# Shaping a nanobody against a putative phage peptidase

How does a protein grip a surface built mostly of loops, where valine, isoleucine and proline lie among exposed backbone groups and a few charges? Nonpolar side chains need a partner of matching shape, while polar groups that give up water need hydrogen bonds in return. This is the problem posed by our site, on a putative peptidase from unclassified Caudoviricetes.

Target: MIPVVGPVVQNPSIRHPAVDIACIPGSEVRAMANGHGTFHWDHDMGWVFTQGNISISHLDHKGVDRFYTVGEVISACGSTGRLSAGPHVHIEGPPEVLSRF

Starting nanobody: QVQLQESGGGLVQAGGSLRLSCAASGTDFRINVFGWYRQAPGKEREFVAAIDYNGRTGYADSVKGRFTISRDNAKNTVYLQMNSLKPEDTAVYYCAVVDSSGGRGYYDVYWGQGTQVTVSS

In silico complex, binder last:
Amino acid sequence: MIPVVGPVVQNPSIRHPAVDIACIPGSEVRAMANGHGTFHWDHDMGWVFTQGNISISHLDHKGVDRFYTVGEVISACGSTGRLSAGPHVHIEGPPEVLSRF
Amino acid sequence: QVQLQESGGGLVQAGGSLRLSCAASGTDFRINVFGWYRQAPGKEREFVAAIDYNGRTGYADSVKGRFTISRDNAKNTVYLQMNSLKPEDTAVYYCAVVDSSGGRGYYDVYWGQGTQVTVSS
């Protein structure tokens, strides 16, 4: 499941064990798996959604902590946090999740 | 320099259709994402639709099933087909692009000047 519309602009590497996807501010970001999801604020990463071993960062706003099914809207594309220099999402997860891109 | 030019706005009766166009230059069409936004008087600009270079699309709930975003990469143009228009769709419509060609970690947003859509009852 691709969580947001936009191109992958950075692939996983030793220095960047994540996928970055550029996106249109305000466009919907969706859950990549089934399970309980929570939101927290991080100074560097902004609004972060965590669901199991998957995290999606730089979100526009805090969503609701609850159970999500894959494809459900969790939040929107944003640019929150000190490390974001423009609208994108940063996705961390296990190799089988990051290989989907 | 990235430039976006919208066209196709106008006055239409409720239930009618319009097709907006956004001609783009100065951006790499293969590594960007385009979107449409709208802004009604006295309201915040809101997301309408997005499309990436692979043709994946996303829509705001208020327009799903009525609006279709598409792109013609050969013409560097993005379209918004608006069907079953309602008075609530009345707004200035803006094309936008998020351009990542400026380097790692830098994602710039560029906007068009807007095109007016007015839907009369």
């Amino acid at each position: 499941m691709i969580p947001v519309v936009g191109p992958v602009v950075q692939n996983p590497s030793i220095r960047h064990p994540a996928v970055d996807i550029a996106c249109i501010p305000g466009s919907e970001v969706r859950a990549m798996a089934n399970g309980h999801g929570t939101f927290h604020w991080d100074h560097d990463m902004g609004w972060v959604f965590t669901q199991g071993n998957i995290s999606i960062s730089h979100l526009d706003h805090k969503g609701v902590d609850r159970f999500y099914t894959v494809g459900e809207v969790i939040s929107a594309c944003g640019s929150t946090g000190r490390l974001s220099a423009g609208p994108h999402v940063h996705i961390e997860g296990p190799p089988e999740v990051l290989s989907r891109f | 320099q990235v430039q976006l030019q919208e066209s196709g706005g106008g006055l239409v009766q409720a239930g009618g259709s319009l097709r907006l166009s956004c001609a783009a230059s100065g951006t790499d069409f293969r590594i960007n994402v385009f979107g449409w936004y709208r802004q009604a008087p006295g309201k915040e600009r809101e997301f309408v639709a997005a499309i990436d270079y692979n043709g994946r699309t996303g829509y705001a709930d208020s327009v799903k099933g009525r609006f279709t975003i598409s792109r013609d990469n050969a013409k560097n143009t993005v379209y918004l087909q608006m069907n079953s228009l309602k008075p609530e769709d009345t707004a200035v419509y803006y094309c936008a692009v998020v351009d990542s060609s400026g380097g790692r970690g830098y994602y710039d947003v560029y906007w068009g000047q807007g095109t007016q859509v007015t839907v009369s009852s």

Numbering runs sequentially along each chain and follows no antibody scheme. Every structure here, and every gain, loss or tie, is computed rather than measured.

At the start, binder Val33, Tyr37, Phe47, Ala50 and Val98 surround target Ile24. CDR2 meets target Val5 to Pro7, and CDR3 covers target Ala85 to His88. All mutations are in the binder, and each mutant is compared with the reference, the best design so far.

## Tyr59Asp + Tyr107Asp

Problem: What happens when tyrosines in CDR2 and CDR3 both become aspartate?

Solution: The mutant comes out far behind in the prediction. Tyr107 lies against target Val9, Ala22, Gly86, Pro87 and His88, whereas Asp107 only grazes Ala85 and Gly86. Tyr59 has little contact to lose, but the salt bridge from binder Lys64 to target Glu28 also disappears. Losing the ring at 107 is probably the larger cost, though the pair does not isolate it.

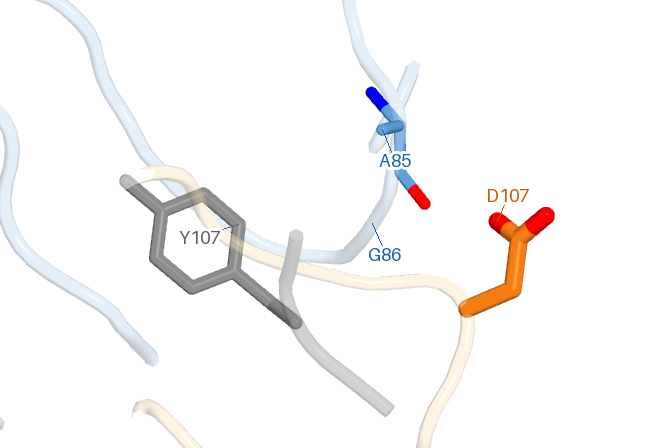
Tyr107Asp near target Ala85 and Gly86, with the old binder overlaid on the new pose, the old side chain gray, the new one orange and target residues blue. In every panel, a dashed line is a polar contact in that particular model; a bond that most other predictions lack is treated as absent in the text.

## Gly58Ser

Problem: Gly58 in CDR2 just brushes target Val5. What does serine do here?

Solution: This mutant is more likely to bind, by the model, and becomes the reference. Ser58 rests against target Val5 and hydrogen-bonds to the backbone of Glu28, while binder Arg56 also reaches Val5. A small hydroxyl side chain seems to suit this spot, outweighing a few lost CDR3 contacts, including Tyr107's backbone bond to target Ala85.

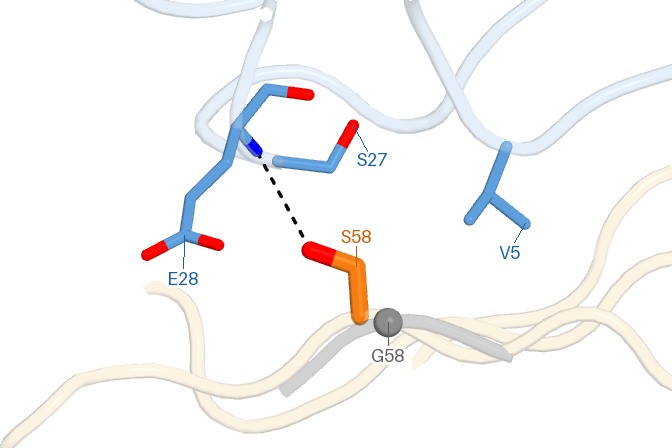
Gly58Ser with target Val5, Ser27 and Glu28.

## Asp52Tyr + Ser58Lys

Problem: How does CDR2 respond to an aromatic ring and a long cation?

Solution: The prediction puts the pair far behind. Both positions lose target Val5, and their hydrogen bonds move from the backbone of target Gly6 and Glu28 to that of Val8 and Phe101. The nanobody sits differently, perhaps because the larger side chains do not fit the original arrangement.

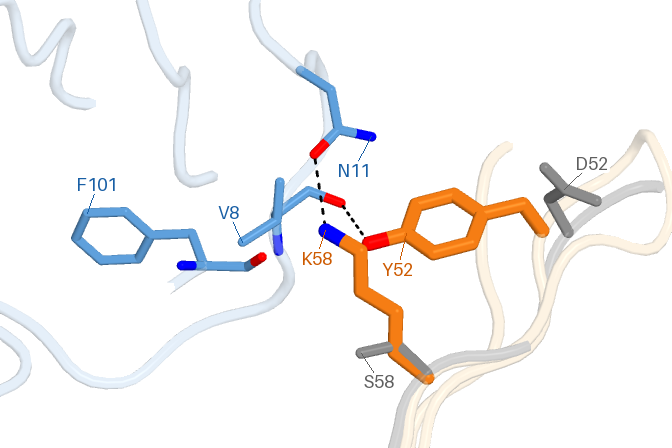
Asp52Tyr + Ser58Lys with target Val8, Asn11 and Phe101, the old binder overlaid on the new pose.

## Asp52Thr + Gly105Thr

Problem: What if threonine enters both CDR2 and CDR3?

Solution: By the model, binding is much less likely. Thr52 still touches target Val5 and Gly6 but lacks aspartate's hydrogen bond to the Gly6 backbone, and binder Ser58 loses its bond to Glu28. Position 105 hardly meets the target either way. The lost bonds may explain the drop, despite a new one from binder Arg56 to target Val4.

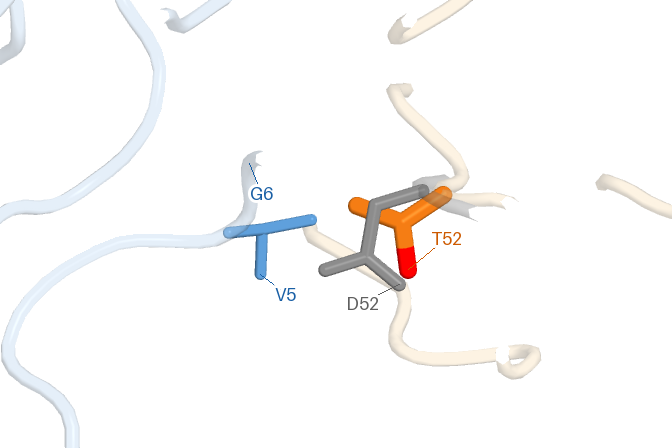
Asp52Thr beside target Val5 and Gly6.

## Asp52His + Ser100Met

Problem: How does histidine at 52 fare alongside methionine in CDR3?

Solution: This mutant falls far behind in the prediction. In the reference, Asp52 holds target Val5 and Gly6, and Ser100 touches Val9. The mutant cannot be placed reliably, so there are no new contacts to explain the result or single out either mutation.

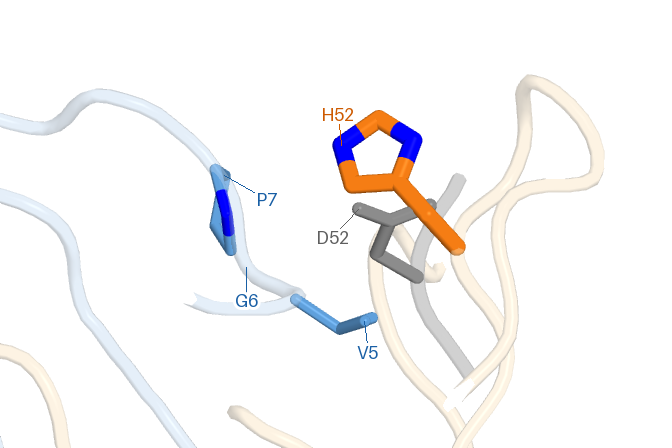
Asp52His with target Val5, Gly6 and Pro7.

## Val109Leu

Problem: Val109 in CDR3 touches target Pro87. What does one more carbon change?

Solution: Leucine comes out ahead in the prediction and joins Ser58 in the reference. Its contact shifts from target Pro87 to Pro25, while binder Val98 and Tyr107 still cover Pro87. The longer branch plausibly makes better use of the nonpolar surface of these two prolines.

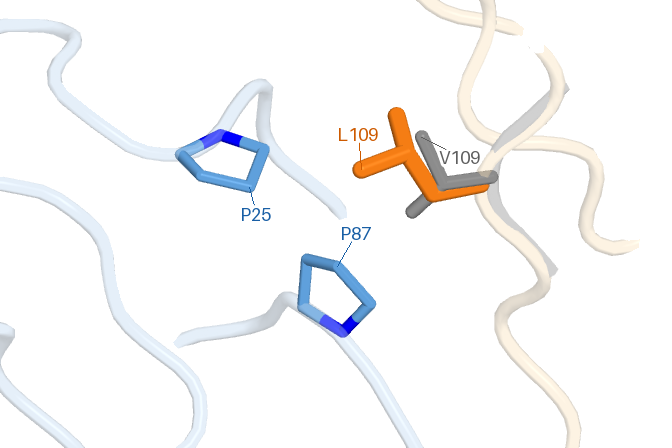
Val109Leu with target Pro25 and Pro87.

## Asp52Arg + Arg56Trp

Problem: Suppose we reverse the charge at 52 and put tryptophan at 56. What follows?

Solution: The model rates this mutant much less likely to bind. Arg52 keeps a hydrogen bond to the backbone of target Gly6 but loses Val5. Trp56 keeps target Ile2 while giving up Val5 and arginine's bond to Gly6. A bond from position 52 to Gly6 is apparently not enough by itself.

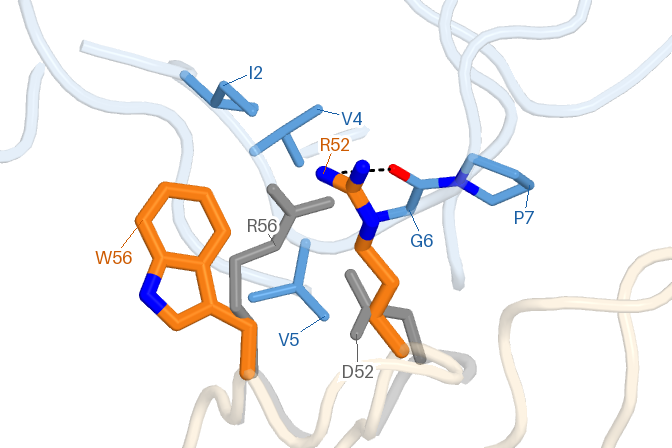
Asp52Arg + Arg56Trp with target Ile2 and Val4 to Pro7.

## Gly35Tyr

Problem: Gly35 in CDR1 makes only faint contact with target Ile24. What does a ring do here?

Solution: Tyrosine lands far behind in the prediction, and no dependable complex emerges. With several binder side chains already around target Ile24, glycine may supply the room that this residue needs.

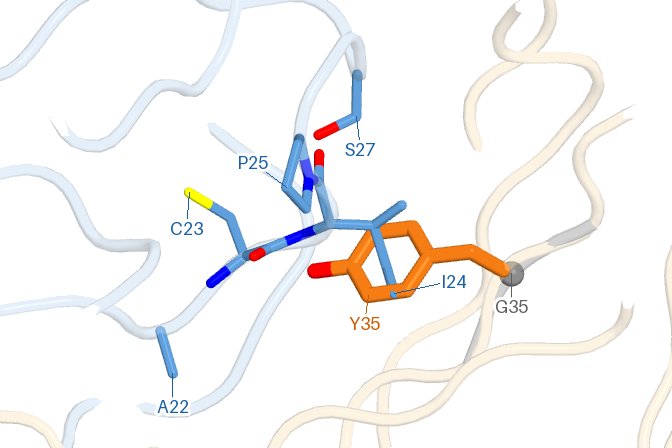
Gly35Tyr overlaid on the earlier pose, with target Ala22 to Pro25 and Ser27.

## Tyr53Pro + Arg56His

Problem: What comes of putting two compact rings into CDR2?

Solution: The pair comes out ahead in the prediction, and both mutations enter the reference. Pro53 settles against target Pro7, which Tyr53 only skims. His56 keeps target Ile2 and Val5 but drops the hydrogen bond to Gly6. Elsewhere, binder Ser58 and Tyr107 pick up contacts with target Val5 and Ala22 respectively, and Tyr107 loses a hydrogen bond to Asp20. Closer nonpolar packing may outweigh the lost bonds, but neither mutation can claim the credit alone.

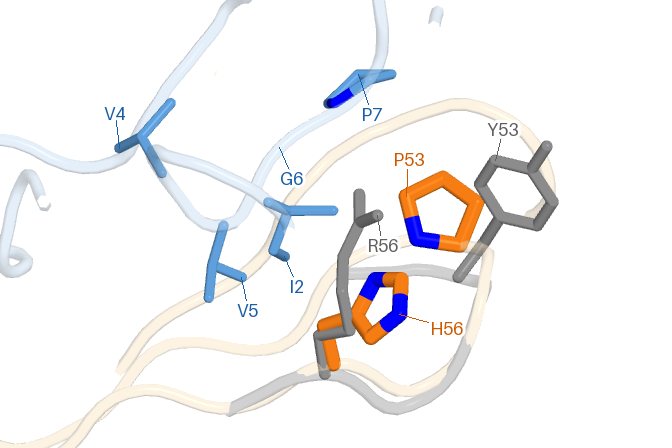
Tyr53Pro + Arg56His with target Ile2 and Val4 to Pro7.

## Gly35Ile

Problem: How does a branched aliphatic side chain fare at 35, facing target Ile24?

Solution: Binding becomes far less likely, by the model. Glycine's light touch on Ile24 gives way to a complex with no trustworthy arrangement. Since isoleucine and tyrosine behave alike, bulk is the likely trouble, even when the chemistry matches the target's.

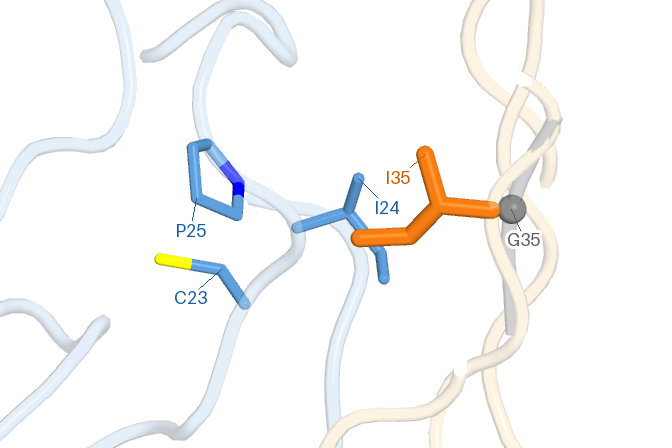
Gly35Ile overlaid on the earlier pose, with target Cys23, Ile24 and Pro25.

## Asp52Asn

Problem: What if position 52 keeps its shape but gives up its charge?

Solution: Asparagine comes out behind in the prediction. It stays against target Val5 and Gly6 without the hydrogen bond to the Gly6 backbone. Binder His56 also loses target Ile2 and Val5, and Ser58 its bond to Glu28. This single change suggests that the carboxylate, a strong hydrogen-bond acceptor, helps seat the whole of CDR2.

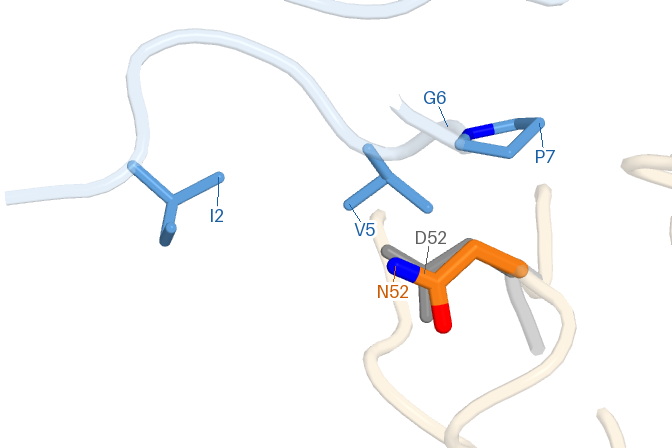
Asp52Asn with target Ile2, Val5, Gly6 and Pro7.

## Ile31Tyr

Problem: Ile31 in CDR1 grazes target Pro7. What does tyrosine bring?

Solution: The two come out about level in the prediction, so the reference keeps Ile31. Tyr31 only brushes target Pro7 and Val8. The position probably lies too near the rim for either side chain to matter much.

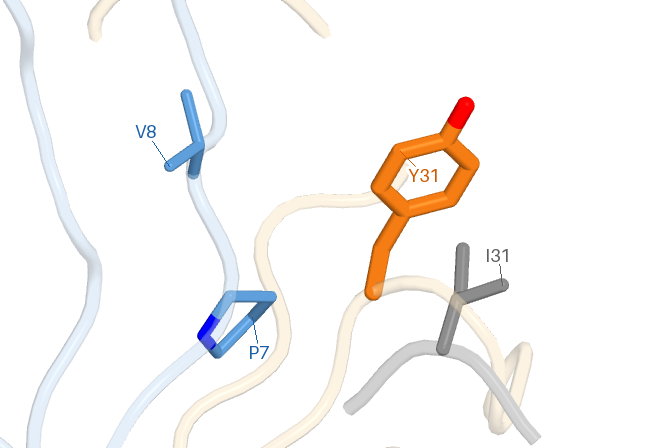
Ile31Tyr near target Pro7 and Val8.

## Pro53Ser + Arg104Ser

Problem: Pro53 touches target Pro7, and Arg104 in CDR3 touches Gln10. What if both become serine?

Solution: The mutant is about as likely to bind, by the model, and is not carried forward. Neither serine holds a lasting contact. Meanwhile binder Ser58 trades target Val5 for Ser27 and a new hydrogen bond to Glu28. Either the lost contacts are minor or this shift offsets them.

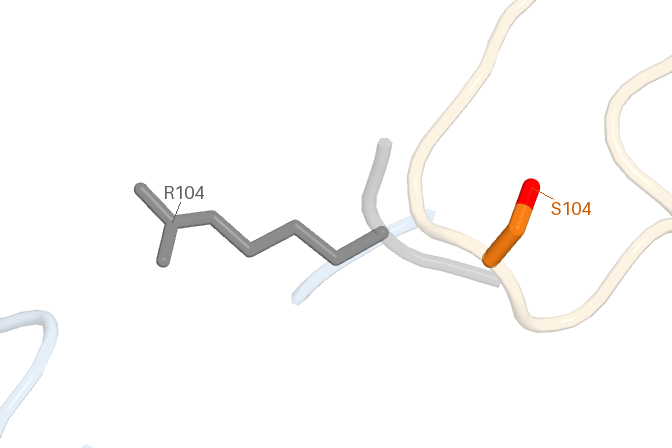
Arg104Ser, with the old binder overlaid on the new pose and no target residue near enough to draw.

## Val33Leu + Thr57Ala

Problem: What happens when a CDR1 side chain grows and a CDR2 side chain shrinks?

Solution: In the prediction, the mutant trails far behind. Val33 spans target Val5, Gly6, Pro7, Cys23 and Ile24, whereas Leu33 loses Val5 and Pro7. Binder Asp52 also loses its bond to Gly6. Position 57 scarcely reaches target Val5 in either form, so suspicion falls on leucine, though this pair cannot prove it.

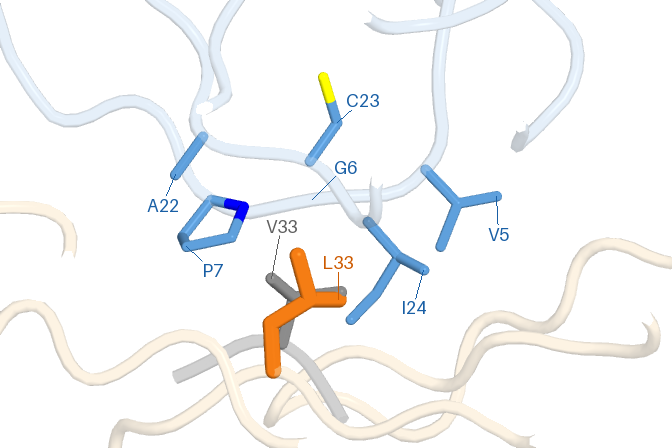
Val33Leu with target Val5 to Pro7 and Ala22 to Ile24.

## Val98Phe

Problem: Val98 in CDR3 meets target Ile24 and Pro87. How does phenylalanine compare?

Solution: It is far less likely to bind, by the model, which finds no convincing placement for the nanobody. As at position 35, the space beside target Ile24 seems too tight for added bulk.

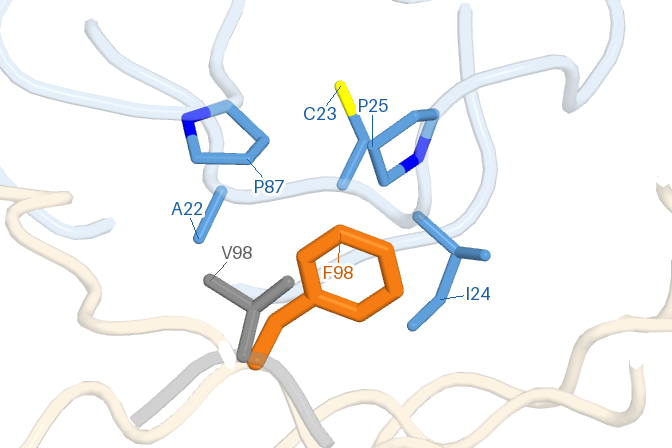
Val98Phe overlaid on the earlier pose, with target Ala22 to Pro25 and Pro87.

## Arg104Ser

Problem: What does serine at 104 do when Pro53 stays in place?

Solution: The prediction is roughly a tie, and Arg104 remains in the reference. Like arginine, Ser104 touches target Gln10, and here it adds a hydrogen bond to it. Neither length nor positive charge appears essential at this position.

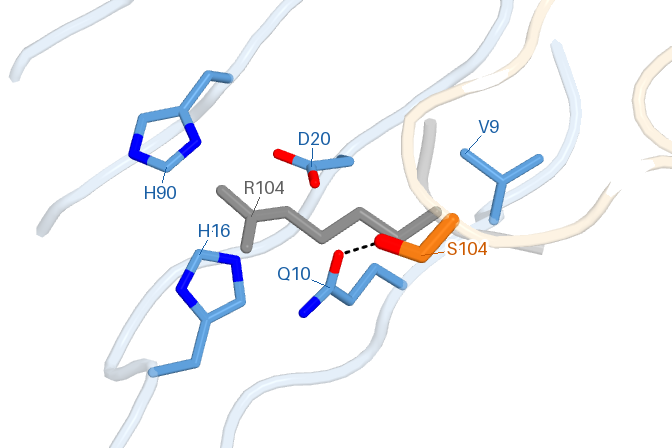
Arg104Ser with target Val9, Gln10, His16, Asp20 and His90.

## Val33Leu

Problem: What does leucine at 33 do when Thr57 stays in place?

Solution: It comes out far behind in the prediction, so leucine alone is enough for a large loss. Leu33 touches the same five target residues as valine, and only binder Tyr107's contact with target Ala22 disappears. These contacts do not explain so large a drop, though a poorer fit between the target's loops might.

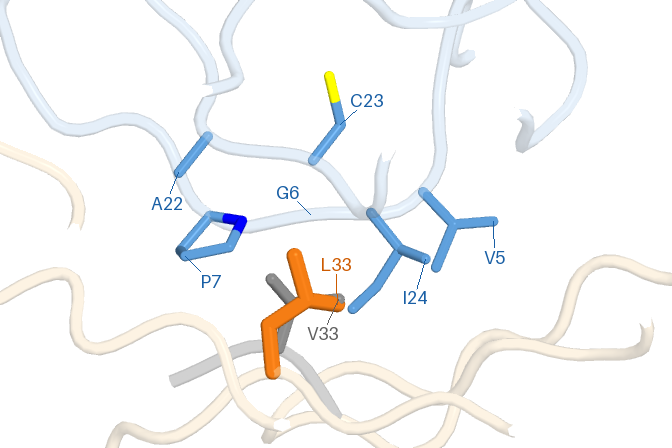
Val33Leu with target Val5, Gly6, Pro7, Ala22, Cys23 and Ile24.

## Gly58Ser + Val109Leu + Tyr53Pro + Arg56His

The best design carries these four mutations. It comes out far ahead of the starting nanobody in the prediction, with a confidently modelled interface.

Final sequence: QVQLQESGGGLVQAGGSLRLSCAASGTDFRINVFGWYRQAPGKEREFVAAIDPNGHTSYADSVKGRFTISRDNAKNTVYLQMNSLKPEDTAVYYCAVVDSSGGRGYYDLYWGQGTQVTVSS

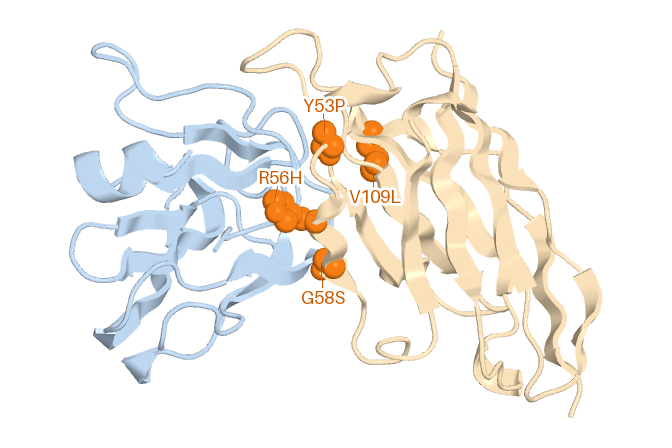
The final complex, with the target pale blue, the binder pale orange and side chains that differ from the start as orange spheres.

What, then, does this target want? The predictions favor a close-fitting nonpolar cradle for target Ile24, with valine at binder positions 33 and 98 and glycine at 35. Binder Tyr37, Phe47 and Ala50 complete the cradle, although no mutant tests them. In CDR3, they favor leucine at 109 against target Pro25 and probably the broad ring of Tyr107.

In CDR2, the predictions favor short polar side chains that bond to target backbone: Asp52 to Gly6, and Ser58 to Glu28. Pro53 and His56 help as a pair, though the proline seems replaceable, and positions 31 and 104 tolerate the changes tried. The changes to avoid, by the model, are replacing Asp52, even with asparagine, and adding bulk at 33, 35 or 98.